# Designing a minibinder against endonuclease V

The target is endonuclease V from Mycobacteriales, or possibly one domain of it. Its binding site is a largely hydrophobic surface of helices and loops, bordered by arginines.

Target sequence: MDSAYDESGAVVAAVVVLDLDTMATVDTAVARGTTRFPYVPGLLAFRELPTTLAALERLETTPDLLVCDGQGIAHPRRFGLACHLGVLTGLPSIGVAKTVWGRCDEPDAARGSVSDITVDGEVVGRALRTQPGIKPVYVSVGHRISLDTACAQVLALAPKYRQPETTRRADHLCRTLLRDSVSRG

The starting binder has 70 residues and meets the site with two helices: MKFRFDDDDDDDNSEEIEKRLDEAIEKYKKAREKADEQIEAGTYTKKVRKENVKEQLKVFREFLAWLEEQ

The predicted pose of the binder on its target:
Amino acid sequence: MDSAYDESGAVVAAVVVLDLDTMATVDTAVARGTTRFPYVPGLLAFRELPTTLAALERLETTPDLLVCDGQGIAHPRRFGLACHLGVLTGLPSIGVAKTVWGRCDEPDAARGSVSDITVDGEVVGRALRTQPGIKPVYVSVGHRISLDTACAQVLALAPKYRQPETTRRADHLCRTLLRDSVSRG
Amino acid sequence: MKFRFDDDDDDDNSEEIEKRLDEAIEKYKKAREKADEQIEAGTYTKKVRKENVKEQLKVFREFLAWLEEQ
Repeated sequence: MDSAYDESGAVVAAVVVLDLDTMATVDTAVARGTTRFPYVPGLLAFRELPTTLAALERLETTPDLLVCDGQGIAHPRRFGLACHLGVLTGLPSIGVAKTVWGRCDEPDAARGSVSDITVDGEVVGRALRTQPGIKPVYVSVGHRISLDTACAQVLALAPKYRQPETTRRADHLCRTLLRDSVSRG
Repeated sequence: MKFRFDDDDDDDNSEEIEKRLDEAIEKYKKAREKADEQIEAGTYTKKVRKENVKEQLKVFREFLAWLEEQ
């Protein structure tokens, strides 16, 4: 799943459903909306949620697992975007963030290497080396999944690139939609 | 360079938004704990999941409606 904003405050959300065994895209959905209020740090997820939920409602299939571009419990309120989506859909969910929230040593360079992310002595996620020697992704639980399973799923979804294929394909779809709607800024 | 700035606290509305956000998140955290307990007890059926989701969507929609009026 992924979302993007254009220069006018329009929001686009894209959902891409993959079959993990084949890595084939089996369903896609998109929605457009607007952000109704300015950026406020605690409201970041709420700017995306209505549009993302609308995209999910347009799917013809029901996904077994949500892989979200954003935080799960590794979050200042322990409740990031992936947690919101999990509770609001009832589906298992994983947060895969580009930057860390919490304390974390660098994982080893080999693909599959992990290092715990801690806040106040509690493990809230893992840095996961999806590609050898490339910056890790930061995995945390959203809803109804163990951290061990979340890391295994994200690793399987990232056979070639840093980011999971669900995120990469959704981002591509979002960029295509923004290109069709607005000028070059 | 950094920004800002003065500080006059530019609105009381910001504090009320944070309070209502914290309240909504607390309801969601309790809903997540409830779902975990139901799963562990073996009572998390598809029907129960759908009922729990309806309840949380109501919380979400009420908060958004309030927020849009601010």

From the binder's first helix, L21, I25 and Y28 lie along a surface that includes the target's L43, F46, F79 and V87, while binder D22 and K29 make polar contacts with target R77. From the second helix, F60, F63, L64 and L67 cover the region around the target's F37, F46 and P50.

Each round makes replacements in the best binder so far, called the reference. All structures and outcomes here come from computation, with nothing measured in the laboratory.

## Round 1: I17V/L64F

What does I17V/L64F do, shrinking a side chain on the first helix and enlarging one on the second? Computed binding goes down sharply.

In the reference, binder I17 rests on target L43, and binder L64 on target P50. The variant cannot be placed reliably on the target. Valine may fall short of its partner, or phenylalanine may crowd the proline, but the pair cannot be separated. The starting design remains the reference.

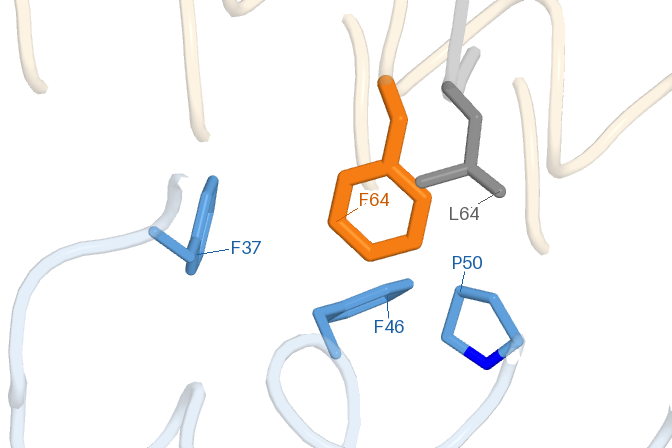
L64F with target F37, F46 and P50, showing the old side chain in gray, the new one in orange and target residues in blue. Throughout, dashed lines are the polar contacts of just the one model drawn; only those that persist from model to model count as bonds in the text.

## Round 2: R4H

Does R4H, near the binder's N-terminus, make a difference? Computed binding stays about level.

Neither arginine nor histidine makes a lasting target contact from this loop position, which probably explains why losing the charge matters so little. The replacement is not kept.

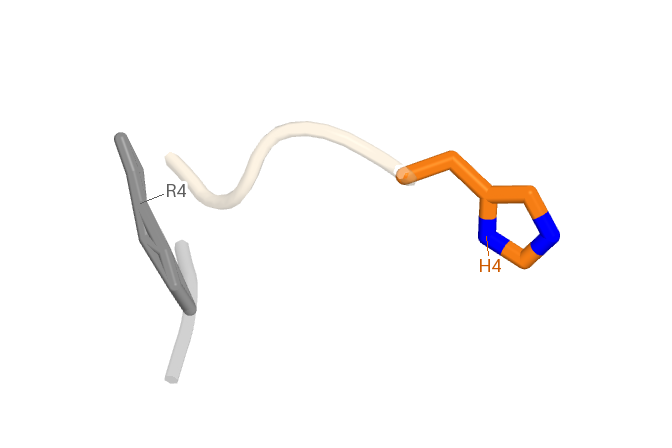
R4H, with the old binder laid onto the new pose and no target residue near enough to draw.

## Round 3: E18Q/L67K

How does the binder respond to E18Q/L67K? The modelled interface deteriorates severely, leaving no dependable pose.

Binder E18 only grazes target R77, whereas binder L67 sits against target F37 and L43. Lysine would bring a charge into that oily patch, a plausible cost, although removing an acid near the arginine could contribute too.

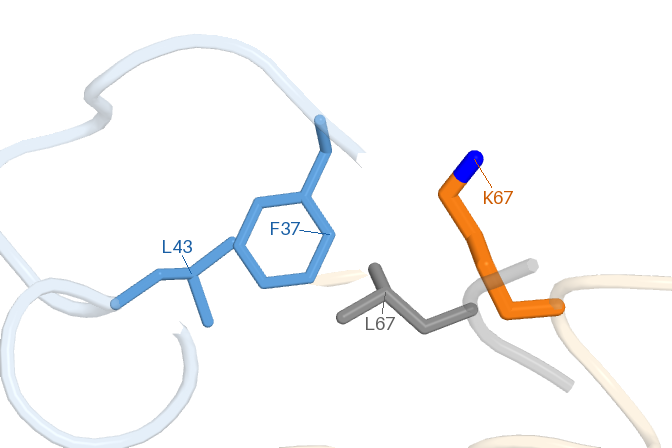
L67K beside target F37 and L43, with the variant laid onto the earlier pose.

## Round 4: I25E/R32Y/A35E/Q56E

What follows when I25E/R32Y/A35E/Q56E introduces three acids and an aromatic ring? The combination is predicted to diminish binding greatly.

Beforehand, binder I25 touches target R77 and F79, binder R32 also meets target F79, and binder Q56 lies on target V87. Binder A35 has no steady partner. Afterwards, no convincing complex forms. Despite the arginines around the site, these contacts are largely nonpolar, and burying glutamates in them would probably be costly.

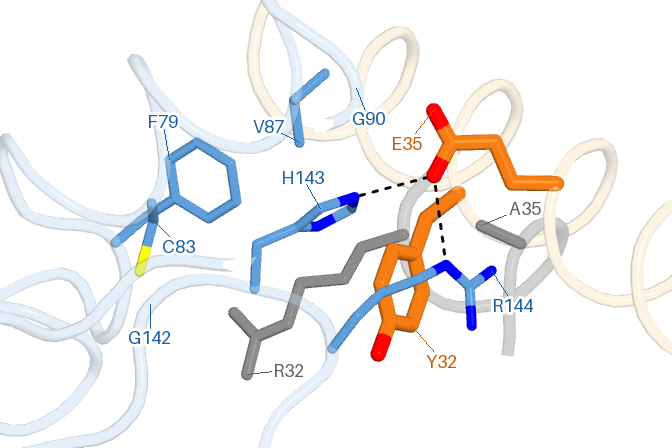
R32Y and A35E among target residues including F79, V87, H143 and R144.

## Round 5: A35L/L64F

What about adding hydrophobic bulk with A35L/L64F? It is expected to hurt badly.

Binder A35 has no stable contact to lose, while binder L64 leans on target P50, and the variant's placement is too uncertain to reveal new contacts. L64F has now accompanied a steep decline with two different partners. That suggests the ring fits poorly here, without proving it.

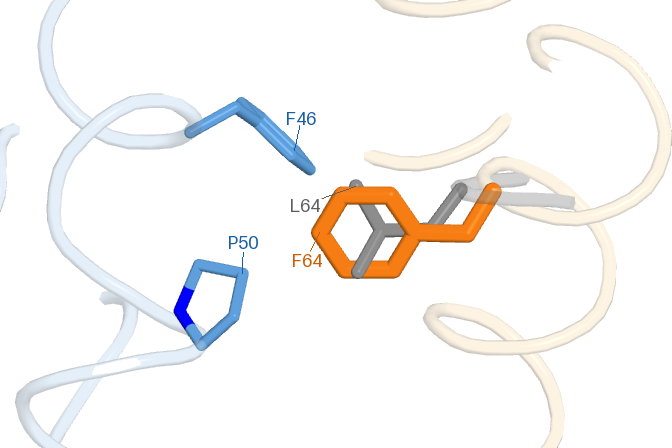
L64F near target F46 and P50, with the variant superimposed on the earlier pose.

## Round 6: E18Q/I25N

Where do the two amides of E18Q/I25N take the design? Computed binding goes far down, and the binder finds no settled position.

Binder E18 is marginal to target R77, but binder I25 nestles against both that arginine and target F79. Asparagine offers little nonpolar surface and needs hydrogen-bond partners, so it seems a poor substitute. E18Q also appeared in round 3, however, and cannot be cleared.

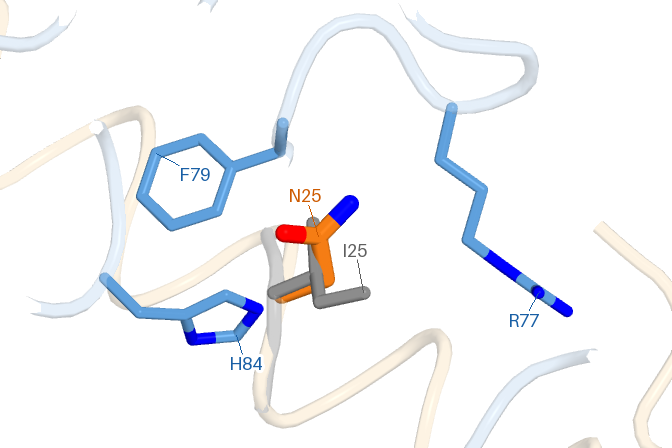
I25N with target R77, F79 and H84, with the variant placed in the earlier pose.

## Round 7: Y28L/F60Y

What happens when Y28L/F60Y changes an aromatic residue on each helix? The modelled interface improves, and this variant becomes the reference.

Binder L28 keeps the tyrosine's contacts with target F79 and V87 but gives up H84 and L88. Binder Y60 stays on target F46, L49, P50 and L88 while leaving L53. Elsewhere, binder R32 gains target V87, and binder L64 loses target P50. Both replacements preserve nonpolar packing, but the contacts alone do not explain the gain.

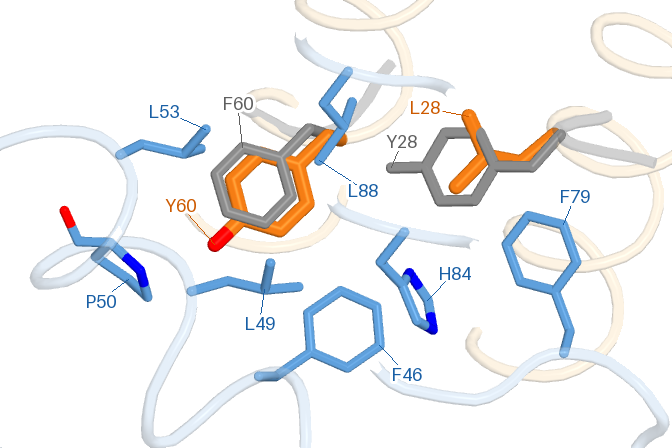
F60Y and Y28L against target residues including F46, P50, F79 and L88.

## Round 8: I25N/R49Y

How does the new reference take I25N/R49Y? Predicted binding is greatly diminished.

Binder I25 had been resting on target F79. Binder R49 lay against target G90, close to the like charge of target R144. Removing that repulsion might seem useful, yet the variant has no reliable pose. As in round 6, a polar group facing target F79 is a reasonable suspect.

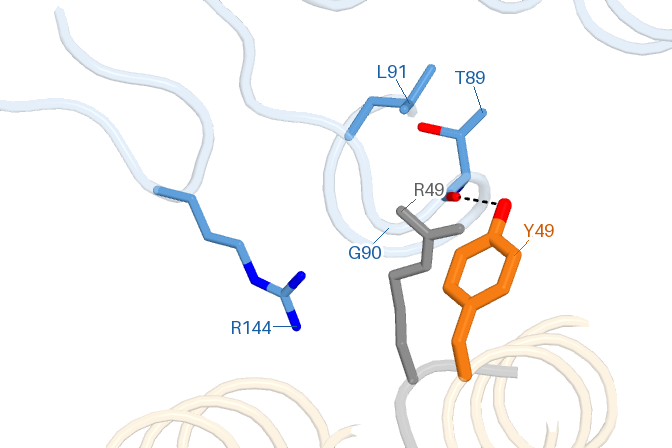
R49Y beside target T89, G90, L91 and R144.

## Round 9: K29W

What does K29W do on its own? Computed binding goes down steeply.

Binder K29 hydrogen-bonds to the backbone of target R77 and lies against target F79. Tryptophan retains only the latter contact. Binder L28 also loses target V87, and binder Y44 loses target R144, although binder Y60 gains a hydrogen bond to target H84. The likely lesson is that flexible lysine supplies both packing and a well-placed donor, which the rigid ring cannot match.

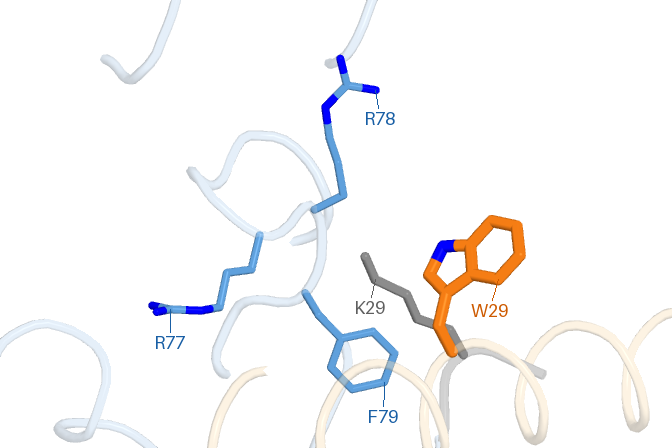
K29W with target R77, R78 and F79.

## Round 10: R4H/A31G

Does R4H/A31G, changing the early loop and the first helix, move the result? It is predicted to boost binding, and both replacements are carried forward.

Neither position holds a steady target contact before or after. Binder L28 loses its packing with target V87, as does binder E68 with target R36, so the contacts offer no explanation. Since R4H was neutral in the starting design, A31G is the likelier contributor, perhaps through a small adjustment of the helix.

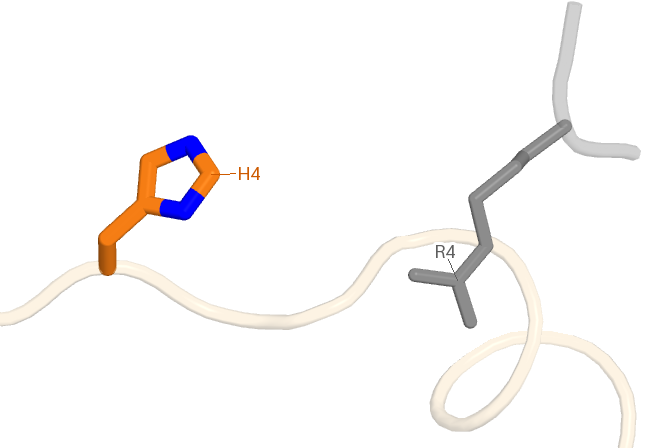
R4H, with the old binder overlaid on the new pose and no target residue within drawing range.

## Round 11: I25D/K29W/R32I/Y60V

What comes of I25D/K29W/R32I/Y60V? The modelled interface deteriorates drastically, with no trustworthy arrangement remaining.

In the reference, binder I25 and K29 engage the target loop spanning R77 to F79. Binder R32 touches target V87 and hydrogen-bonds to the backbone of target G142, while binder Y60 covers target F46, L49, L53 and L88. K29W was already harmful alone. The other replacements may compound that by burying an acid, removing a donor and leaving a cavity.

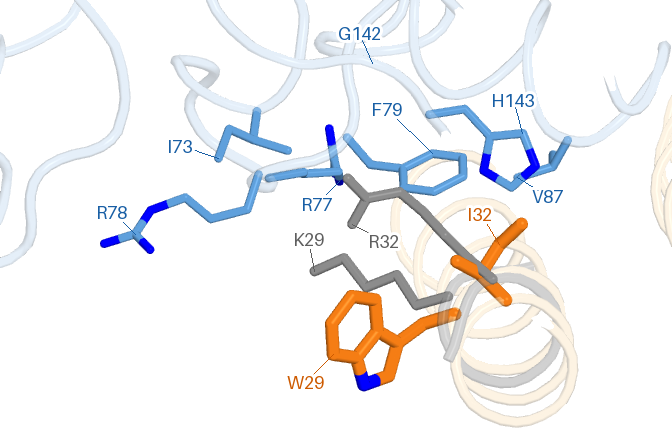
R32I and K29W near target R77, F79, V87 and G142, with the variant laid onto the earlier pose.

## Round 12: V53D/E68K

How do the charge changes of V53D/E68K play out on the second helix? They are expected to hurt considerably.

Binder V53 sat against target T89, whereas aspartate merely brushes target R144. Binder E68 touched target F37, but lysine finds no lasting partner. Binder I39 also loses target R144, and binder Y60 trades target L49 for a hydrogen bond to target H84. A glancing approach between opposite charges apparently cannot repay the lost packing.

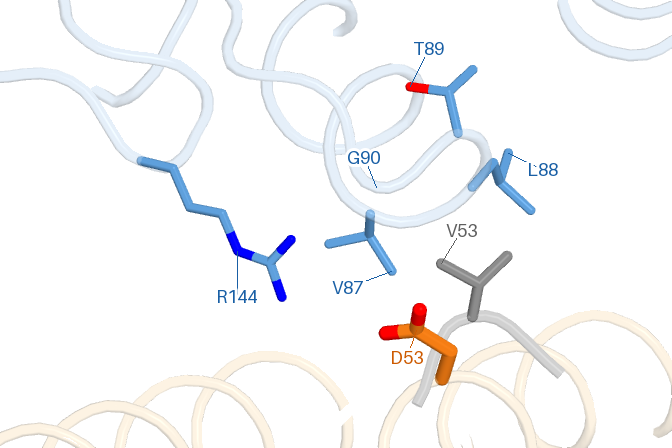
V53D with target V87, L88, T89, G90 and R144.

## Round 13: A35N/D36I/Y44F/L57I

What is the effect of A35N/D36I/Y44F/L57I, spread over both helices and their connecting loop? Computed binding goes up, making this the reference.

Where alanine scarcely reached target H143, binder N35 now packs against it and forms a hydrogen bond. Binder I36, previously an aspartate without a partner, skims the same histidine. Binder F44 keeps the ring contact with target R144, and binder I57 touches target L88 more lightly than leucine did.

Binder R49 also gains a hydrogen bond to the backbone of target T89 and no longer sits close to target R144. The new polar contacts are an attractive explanation, but no replacement can claim the gain alone.

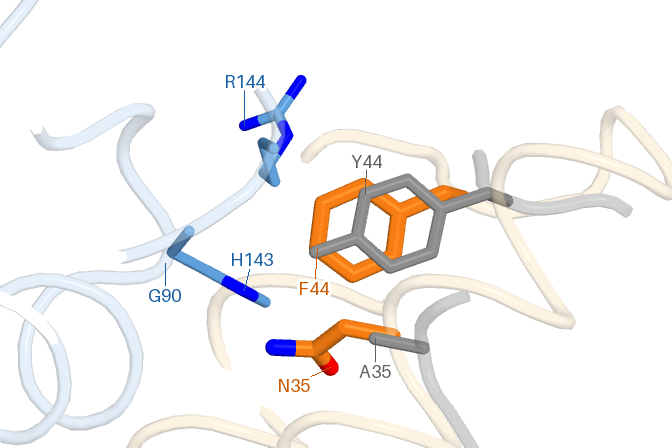
Y44F and A35N with target G90, H143 and R144.

## Round 14: K2N/V53A

What does shortening two side chains with K2N/V53A bring? The modelled interface is about as good as before, and the reference stands.

Binder position 2 has no steady contact in either form. Binder A53 keeps target T89 but loses L88, while binder R49 picks up target L91. Set beside round 12, this suggests that position 53 tolerates a smaller nonpolar group more readily than a charge.

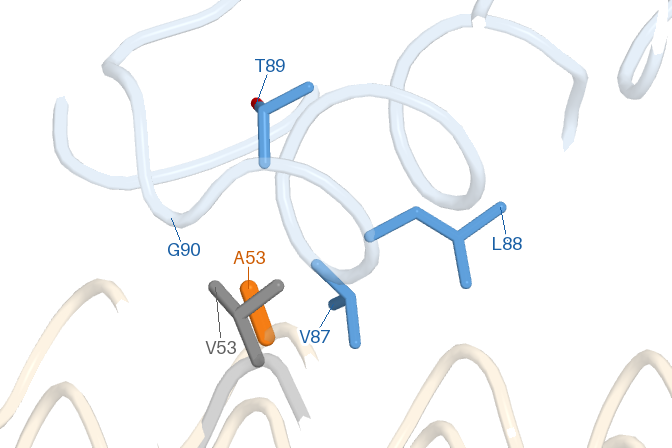
V53A beside target V87, L88, T89 and G90.

## Round 15: D22E/F44Y/R49L/E68D

How does D22E/F44Y/R49L/E68D compare? Predicted binding hardly changes, so none of these is kept.

Binder E22 preserves the salt bridge to target R77, and binder Y44 still lies on target R144. Binder L49 stays against target G90 but cannot hydrogen-bond to target T89. Binder D68 exchanges packing on target F37 for a salt bridge with target R36. Much of the chemistry is conserved, and the remaining gains and losses may cancel.

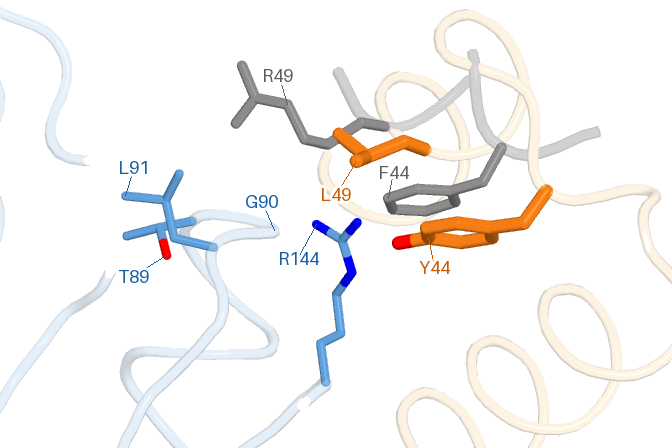
R49L and F44Y near target T89, G90, L91 and R144.

## Round 16: A24Y

What happens when A24Y puts a large ring on the first helix? The modelled interface improves, and the variant takes over as the reference.

Alanine had no steady contact. Binder Y24 reaches target F46 and H84 and hydrogen-bonds to the histidine, so it appears to fill unused space with both a nonpolar face and a polar tip. Nearby, binder I17, I25 and K29 gain contacts with target V40, R77 and R78, respectively. These seem to outweigh losses on the second helix, including binder Y60's hydrogen bond to the backbone of target F46.

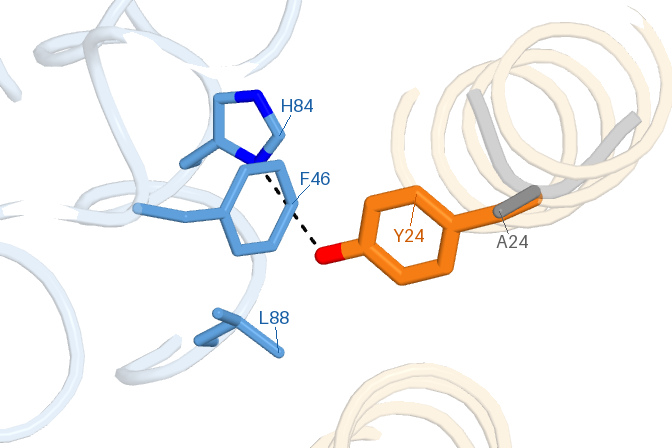
A24Y with target F46, H84 and L88.

## Round 17: L21V/I25W/Q56F/F63W

What results from one smaller and three larger side chains in L21V/I25W/Q56F/F63W? Computed binding goes down markedly.

Binder V21 retains target G42 and L43 but loses F46 and R77. The rings all find partners: binder W25 bonds to the backbone of target R77, binder W63 adds target F37, and binder F56 leaves target V87 for the patch around target F46. However, the pose shifts, and the hydrogen bonds from binder Y24 and K29 disappear. The extra bulk may displace the helices from a better fit.

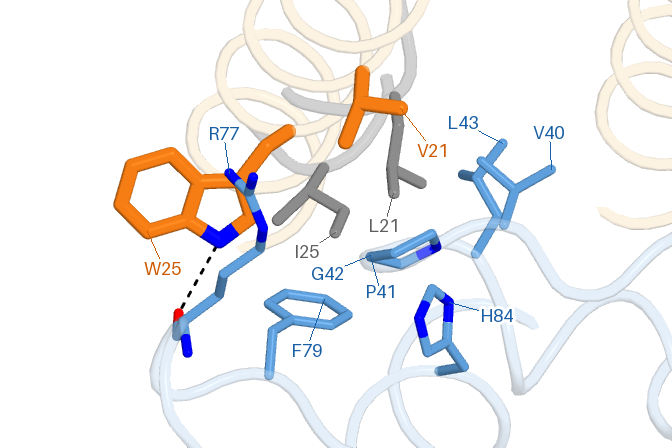
L21V and I25W among target residues including G42, L43, R77 and F79.

## The resulting design and what the target favors

The best design is the reference from round 16, which carries R4H/A24Y/Y28L/A31G/A35N/D36I/Y44F/L57I/F60Y and is predicted to bind far better than the start.

Final sequence: MKFHFDDDDDDDNSEEIEKRLDEYIEKLKKGREKNIEQIEAGTFTKKVRKENVKEQIKVYREFLAWLEEQ

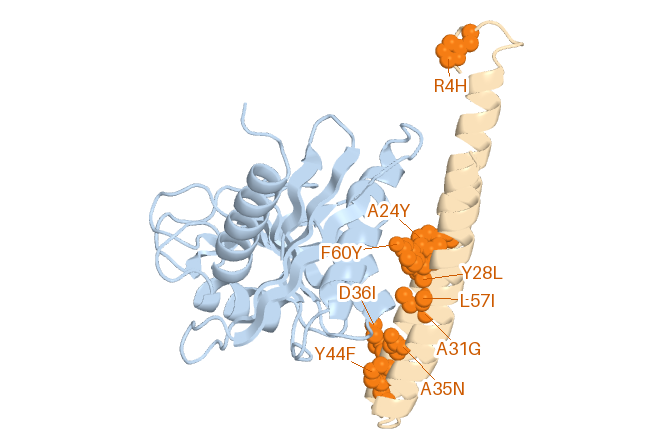
The final complex, with the target in pale blue, the binder in pale orange and side chains that differ from the start as orange spheres.

The predictions favor a well-fitted hydrophobic core. Aliphatic side chains at binder positions 21, 25, 28, 64 and 67, with aromatics at 60 and 63, cover the target's F37, L43, F46, P50, F79 and L88. Tyrosine at binder position 24 extends that core to target H84 and is the clearest individual gain.

Around the core, the models favor an acid at binder position 22 and lysine at 29 for target R77. The best design also uses binder R32 and N35 to hydrogen-bond with target G142 and H143, and a ring at binder position 44 against target R144. Binder positions 49 and 53 appear to allow some nonpolar alternatives.

The predictions argue against tryptophan at binder position 29. With less certainty, because these replacements came in combinations, they also disfavor polar or charged groups at 25, 53 and 67, phenylalanine at 64, and several enlarged core side chains at once.